# A nanobody interface on a Micromonospora carrier domain

The target is a carrier domain-containing protein from Micromonospora, and the sequence here may be just one domain of it. The site is largely helical and hydrophobic, with polar and acidic residues in the adjoining loops.

Target sequence: MPTRPELESMLTRLWSEKLNVTPIGVEDNFFALGGDSLLAADLLMDLYDRLGVEVDAAVLFLKPTIAELVDEVLAS

Starting nanobody (VHH) sequence: QVQLVESGGGVVQPGRSLRLSCAASGFTPNDVYVGWYRQAPGKQRELVASIIIIGNYINYADSVKGRFTISRDNSKNTMYLQMNSLKPEDTAVYYCAKIELDEGGTGEEYWGQGTQVTVSS

Predicted structure:
């Protein structure tokens, strides 16, 4: 399991790639930056591919920041 | 104002089937997620099945794969859970849930009142 800084760095990169936005802060809202449910699904599939961790999609819709998602991954 | 109403629960013998329905009232233009959850006595609520609406990404808990099927009928604003080969372990209150995104990108979560499913000889 990656450390918190490693997860934040990886998710920052993924978010920037999916959204075509830089810079990305760990408190930025994925959907406020232009994300949608299709990009959210794609992001979660990439996360599973990289970490083997399956995150309930409801988490991203309800907790839409990198910081919150890292909390969820580390708690699982 | 969105309201969710589950129906279709009941008492059945092991090996039988039930179909749950979740009817949503009101207009829901920003739906992103629908799901079925269940809670057995003394246990935490757990995900059973879900759909990310755009792209129709469907997920099932391992314990129900191959036995349960989630589906939607957009024309009726209704979600279904077909439960085949029911086991006593499936006994629980089943809840439907929906998430909508507001304009600020914040998820709003809505729950039904629940329907009891009891699988017992």
């Amino acid at each position: 399991m990656p450390t918190r800084p490693e997860l934040e760095s990886m998710l920052t990169r993924l978010w920037s790639e999916k959204l075509n936005v830089t810079p990305i802060g760990v408190e930025d809202n994925f959907f406020a930056l232009g994300g949608d449910s299709l990009l959210a699904a794609d992001l979660l599939m990439d996360l599973y591919d990289r970490l083997g961790v399956e995150v309930d999609a409801a988490v991203l819709f309800l907790k839409p920041t990198i910081a919150e998602l890292v909390d969820e991954v580390l708690a699982s | 104002q969105v309201q969710l109403v589950e129906s279709g629960g009941g008492v059945v013998q092991p090996g039988r089937s039930l179909r749950l329905s979740c009817a949503a009232s009101g207009f829901t233009p920003n739906d992103v997620y629908v799901g079925w959850y269940r809670q057995a006595p003394g246990k935490q609520r757990e995900l059973v099945a879900s759909i990310i609406i755009i792209g129709n990404y469907i997920n099932y808990a391992d314990s129900v794969k191959g036995r349960f099927t989630i589906s939607r009928d957009n024309s009726k604003n209704t979600m279904y859970l077909q439960m085949n080969s029911l086991k006593p372990e499936d006994t629980a209150v089943y809840y439907c849930a929906k998430i909508e995104l507001d304009e600020g990108g914040t998820g709003e979560e809505y729950w039904g009142q629940g329907t009891q499913v009891t699988v017992s000889s």

All structures and outcomes described here come from computation, and none from measurement. Numbering runs sequentially along each chain, without an antibody scheme. Each variant is made from, and compared with, the baseline: the best design so far.

## CDR1 and CDR3 around target Phe61

The first variant changes binder Tyr33 to Asn in CDR1. The tyrosine hydrogen-bonds to target Asp56 and lies against target Ala57, Ala58 and Phe61. The edit is predicted to leave the binder holding the target far less tightly. No reliable bound arrangement emerges, but a short amide probably cannot cover the surface that the ring does.

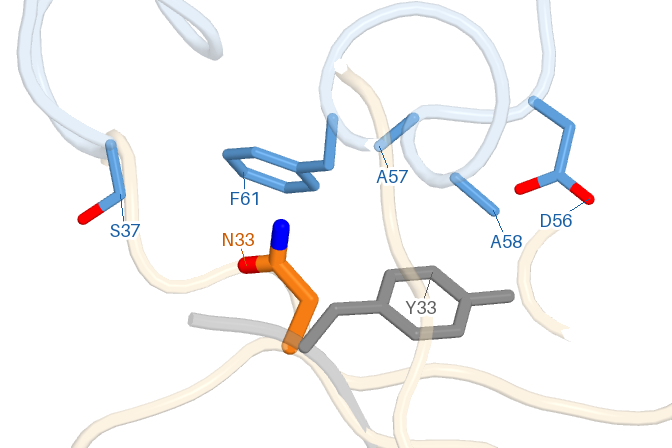
Binder Tyr33 to Asn, overlaid on the baseline pose, with the old side chain gray, the new one orange and target residues including Asp56 and Phe61 blue. Throughout, dashed lines are the polar contacts of just the one model drawn; the discussion ignores those that don't recur across predictions.

The next variant combines two CDR3 edits, Ile99 to Thr and Gly104 to Lys. The isoleucine contacts target Ala58, Phe61 and Leu62, while the glycine grazes target Asn29 and Ala32. Predicted binding after these edits is much weaker. A smaller, polar threonine may suit the hydrophobic patch poorly, although the pose is uncertain and the lysine could also be responsible.

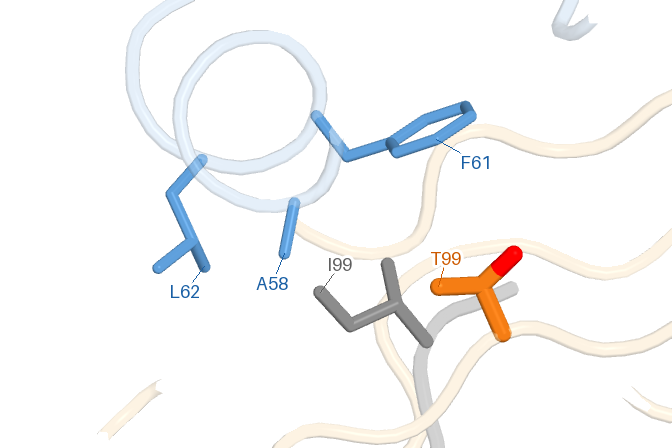
Binder Ile99 to Thr beside target Ala58, Phe61 and Leu62.

In CDR1, Val32 rests against target Phe61. Val32 to Leu, applied to this binder, yields a looser binder in the prediction. The new contacts are unresolved. Both residues are hydrophobic, so leucine's extra length or different branching is the likelier cause.

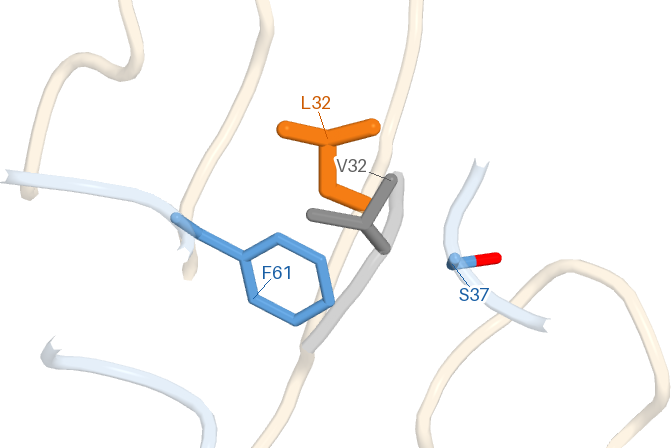
Binder Val32 to Leu beside target Ser37 and Phe61.

Gly107 to Pro replaces a CDR3 residue whose backbone hydrogen-bonds to that of target Phe61. The computed effect on binding, judged against the baseline, is an improvement. Proline, which has no backbone NH, gives up that bond and meets target Leu62. Binder Leu47 gains contact with target Asp56, while binder Gly105 loses its backbone hydrogen bond to target Asn29. Added packing and a stiffer loop may outweigh the lost bonds. This variant becomes the baseline.

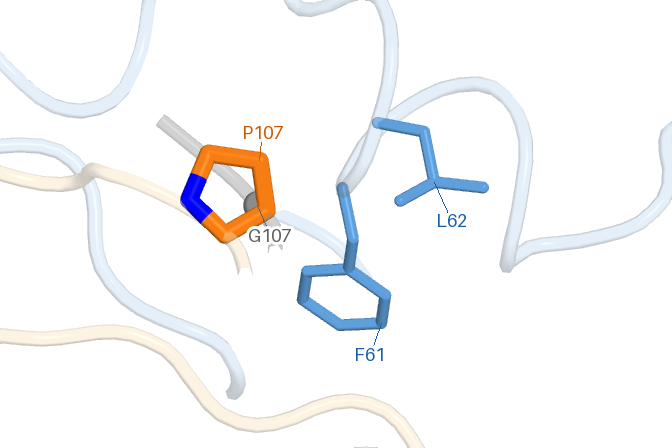
Binder Gly107 to Pro beside target Phe61 and Leu62.

## The surface around target Ala57 and Ala58

Binder Tyr33 to Arg comes together with Ile52 to Val in CDR2. The tyrosine spans target Asp56, Ala57, Ala58 and Phe61, and the isoleucine touches target Ala41, Ala57 and Phe61. The pair is expected to leave the nanobody binding far less tightly. There is no dependable pose, but a charge on nonpolar surface and a shortened hydrophobic side chain could each contribute.

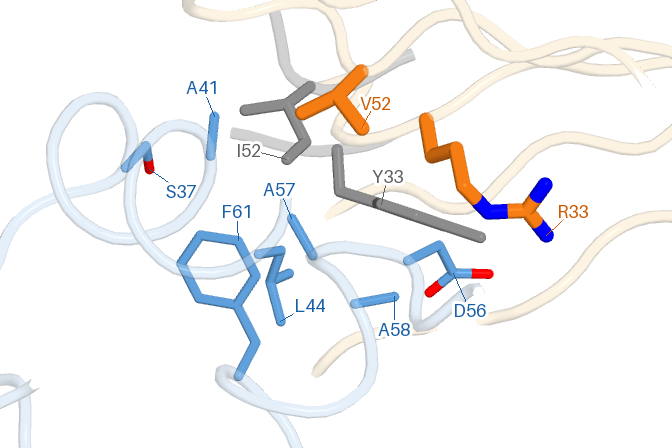
Binder Tyr33 to Arg and Ile52 to Val near target Ala41, Asp56, Ala57 and Phe61.

Another variant replaces the same ring through Tyr33 to Lys and adds Asn59 to Arg, at a CDR2 position that only brushes target Glu54. Modelled binding after these edits is far weaker. Target Glu54 and Asp56 might seem to invite positive charges, yet no convincing complex forms. Loss of the ring would fit the earlier asparagine result, though the two edits are not separated.

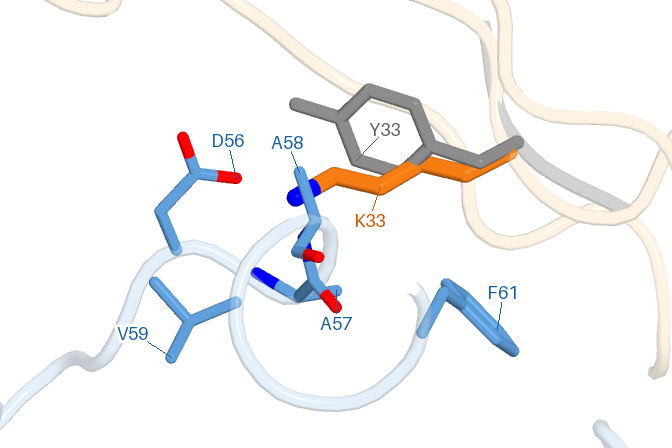
Binder Tyr33 to Lys, overlaid on the baseline pose, near target Asp56, Ala58 and Phe61.

Binder Ile52 to Gln alters the contact with target Ala41, Ala57 and Phe61. Applied alone, it yields a predicted binder that is much looser. Its placement is uncertain, but those target side chains offer an amide no hydrogen-bond partner, so burying it is probably costly.

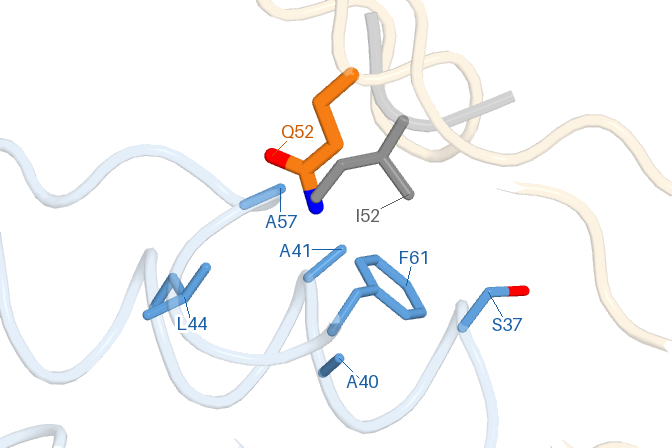
Binder Ile52 to Gln among target Ala41, Ala57 and Phe61.

Binder Tyr33 to Phe removes the hydroxyl from the residue that hydrogen-bonds to target Asp56. The predicted effect on binding, judged against the baseline, is about neutral. The ring still covers target Ala57, Ala58 and Phe61, and binder Tyr37 gains packing against target Asp56. This suggests that the ring matters more than its hydrogen bond. The baseline keeps tyrosine.

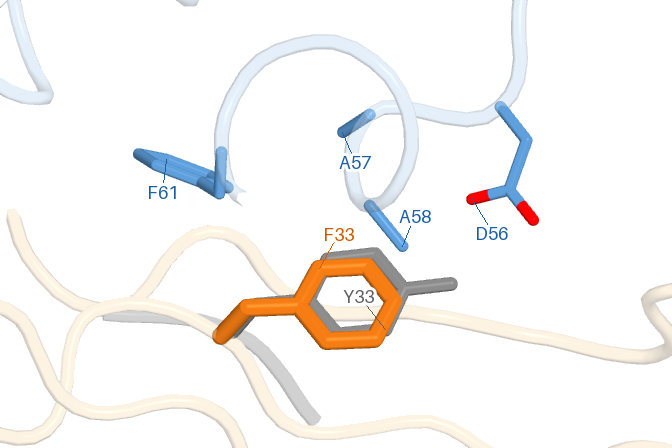
Binder Tyr33 to Phe beside target Asp56, Ala57, Ala58 and Phe61.

Ile99 to Phe enlarges the CDR3 side chain that meets target Ala58, Phe61 and Leu62. In the prediction, this leaves the nanobody binding much less tightly, without a well-defined pose. Hydrophobicity alone seems insufficient here, and a rigid ring may not fit the space that isoleucine fills.

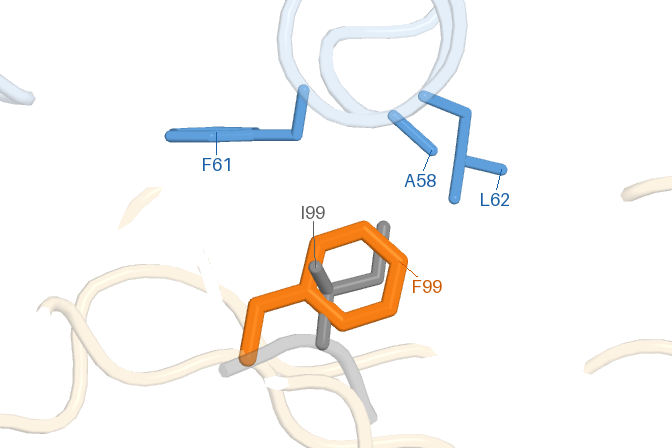
Binder Ile99 to Phe beside target Ala58, Phe61 and Leu62.

Binder Tyr33 to Phe now accompanies Ile52 to Asp, altering two residues that share target Ala57 and Phe61. Computed binding after the pair is far weaker, and the new contacts cannot be assigned. Since phenylalanine alone is about neutral, aspartate is the likely cause: it would place a charge against nonpolar surface.

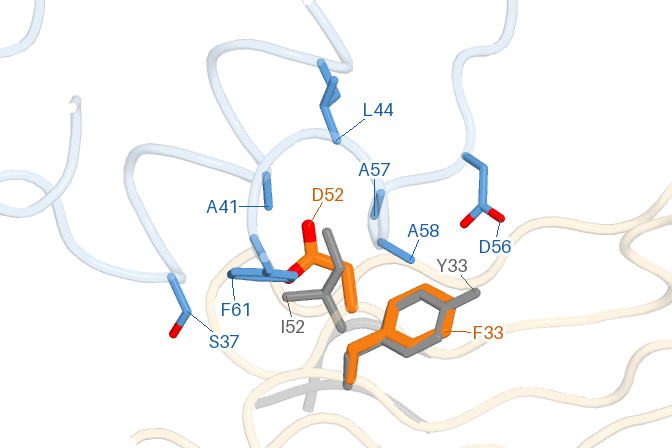
Binder Tyr33 to Phe and Ile52 to Asp, overlaid on the baseline pose, near target Ala41, Asp56, Ala57 and Phe61.

## The flanks at target Met45, Phe31 and Leu62

Tyr57 to Trp in CDR2 is paired with Glu109 to Phe in CDR3. In the baseline, the tyrosine lies across target Leu38, Ala41 and Met45, and the glutamate leans on target Leu62. These edits, applied together, are predicted to yield a far looser binder. Either bulky replacement may crowd the interface, but no trustworthy pose shows which.

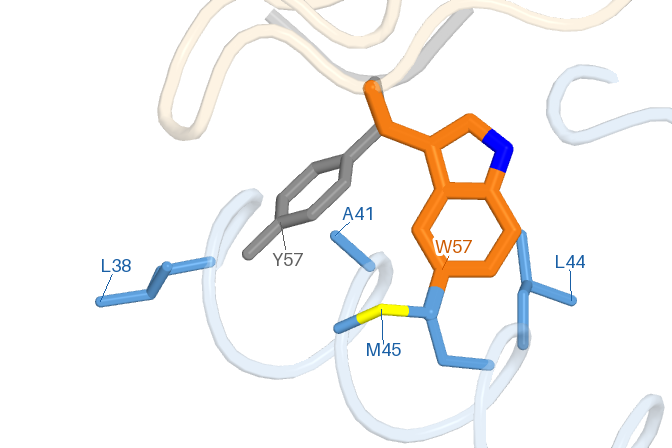
Binder Tyr57 to Trp beside target Leu38, Ala41, Leu44 and Met45.

Leu101 to Phe changes a CDR3 residue touching target Phe31 and Phe61. Its modelled effect on binding, relative to the baseline, is a reduction. The geometry is unresolved, but a branched, adaptable leucine may fit against these rings better than another flat ring does.

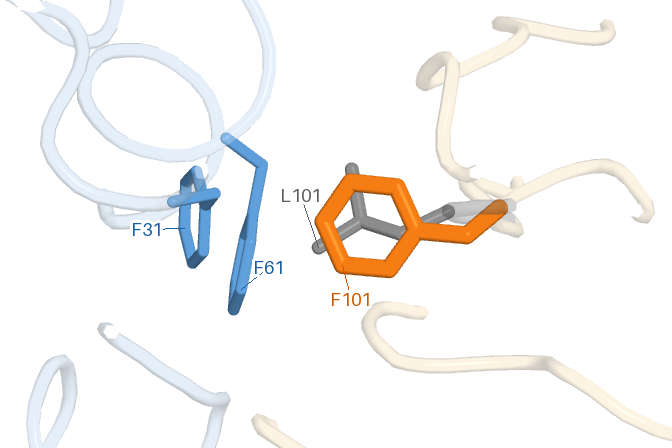
Binder Leu101 to Phe beside target Phe31 and Phe61.

Binder Tyr57 to Arg replaces the ring over target Leu38, Ala41 and Met45. The edit is expected to leave the nanobody binding less tightly. Arginine cannot be placed reliably, and its flexible, charged side chain is presumably a poorer cover for this hydrophobic helix face.

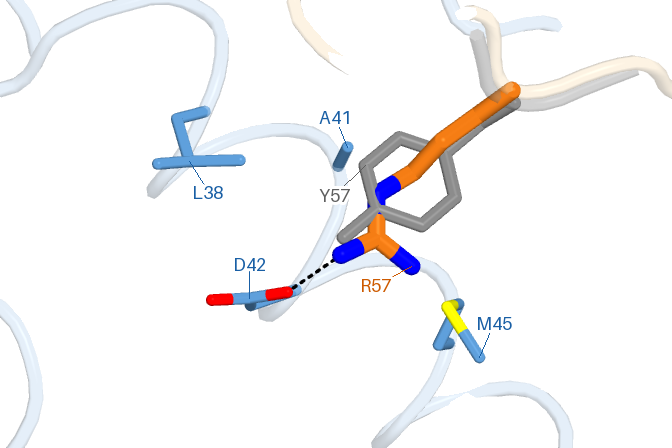
Binder Tyr57 to Arg beside target Leu38, Ala41, Asp42 and Met45.

Binder Glu109 to Leu makes a neighbor of target Leu62 hydrophobic. Predicted binding after this edit is much weaker, and no clear pose results. The contacts do not explain the loss, since leucine looks a natural partner for leucine. The result does agree with the earlier variant carrying phenylalanine here.

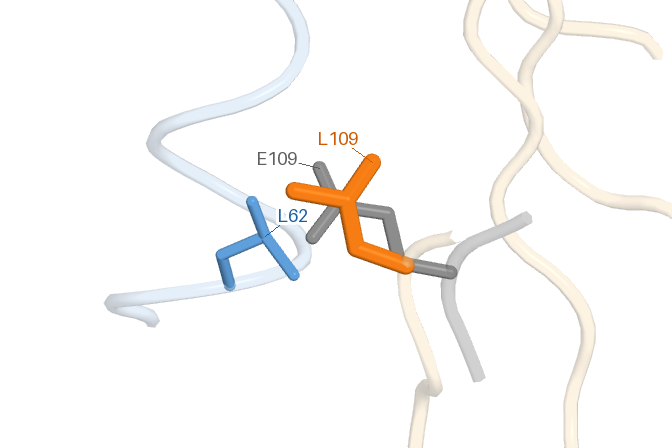
Binder Glu109 to Leu beside target Leu62.

## The binder loops near target Asp56, Leu38 and Asn29

Binder Tyr33 to Gln puts a longer amide than asparagine at the position facing target Asp56, Ala57, Ala58 and Phe61. Applied to the baseline, it yields a much looser binder in the computation. The pose is again unsettled, and the likeliest reading is that hydrogen-bonding ability cannot stand in for an aromatic surface.

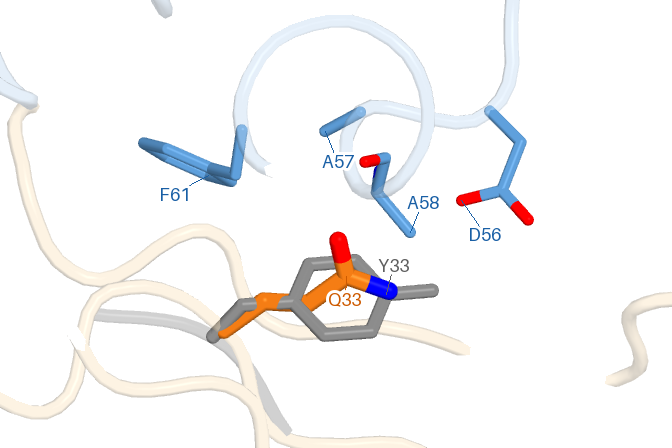
Binder Tyr33 to Gln, overlaid on the baseline pose, near target Asp56, Ala57, Ala58 and Phe61.

Gly55 to Ala adds a methyl group at a CDR2 position with no consistent target contact. The predicted effect on binding, judged against the baseline, is a large improvement. Alanine reaches target Leu38, probably extending the hydrophobic interface, and it may also restrain the loop. This variant, carrying Ala55 and Pro107, becomes the baseline.

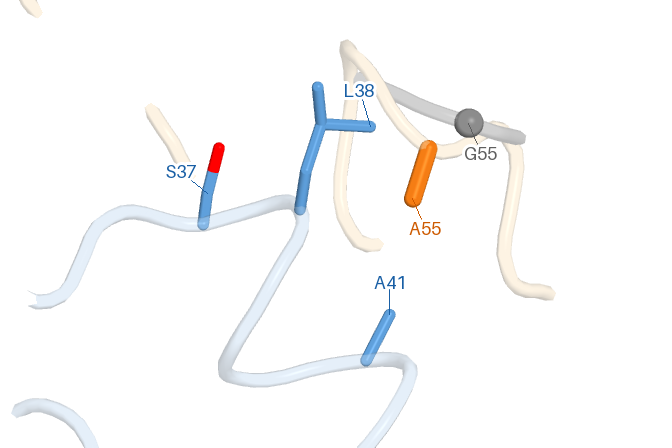
Binder Gly55 to Ala beside target Ser37, Leu38 and Ala41.

In CDR3, Thr106 to Asn is combined with Pro107 to Gly. The threonine has no persistent contact, while the proline now rests on target Phe61 and Leu62. The pair is predicted to leave the nanobody binding more tightly. Binder Asn106 only skims target Asn29, but the backbone hydrogen bonds return, from binder Gly107 to target Phe61 and from binder Gly105 to target Asn29. Neither edit can take the credit alone. Given the earlier gain with proline, the preference at this position may depend on the surrounding sequence. Both edits are kept.

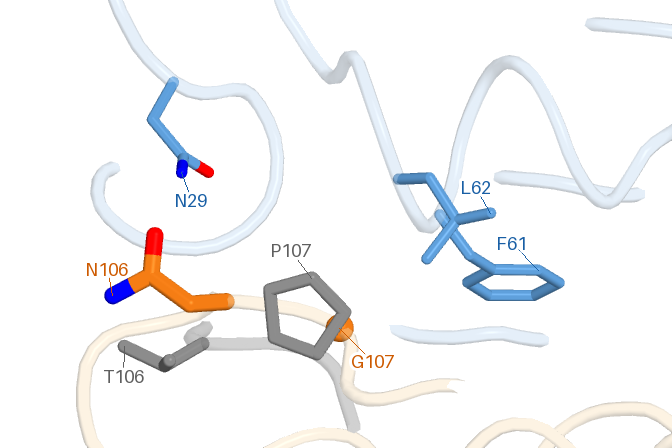
Binder Thr106 to Asn and Pro107 to Gly beside target Asn29, Phe61 and Leu62.

## The whole interface

This last variant is the best overall, with predicted binding far stronger than that of the starting nanobody and a confidently modelled interface. Its net edits are Gly55 to Ala and Thr106 to Asn.

Final sequence: QVQLVESGGGVVQPGRSLRLSCAASGFTPNDVYVGWYRQAPGKQRELVASIIIIANYINYADSVKGRFTISRDNSKNTMYLQMNSLKPEDTAVYYCAKIELDEGGNGEEYWGQGTQVTVSS

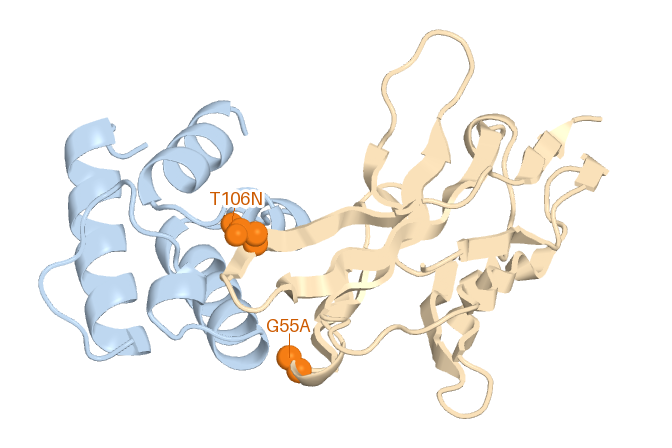
The final complex, with the target pale blue, the binder pale orange and the side chains that differ from the start as orange spheres.

The predictions favor a closely fitted hydrophobic surface around target Phe61. On the binder, this means an aromatic ring at position 33, either Tyr or Phe, together with the aliphatic Val32, Ile52, Ile99 and Leu101. Along target Leu38, Ala41 and Met45, they favor binder Tyr57 and the small methyl group of Ala55, next to the contact made by Ile54.

Polar contacts border this core. Binder Tyr33 and Tyr37 hydrogen-bond to target Asp56, and the CDR3 backbone, with Asn106 between two glycines, bonds to target Asn29 and Phe61. Target Glu54 forms a salt bridge with binder Lys65 but also lies near the like-charged binder Asp62, and no variant tests either residue.

The predictions argue against polar or charged replacements at binder positions 33 and 52, arginine at 57, larger side chains at 32, 99 and 101, and hydrophobic replacements for Glu109. They favor preserving the shapes already in contact and adding a small nonpolar group where there is room.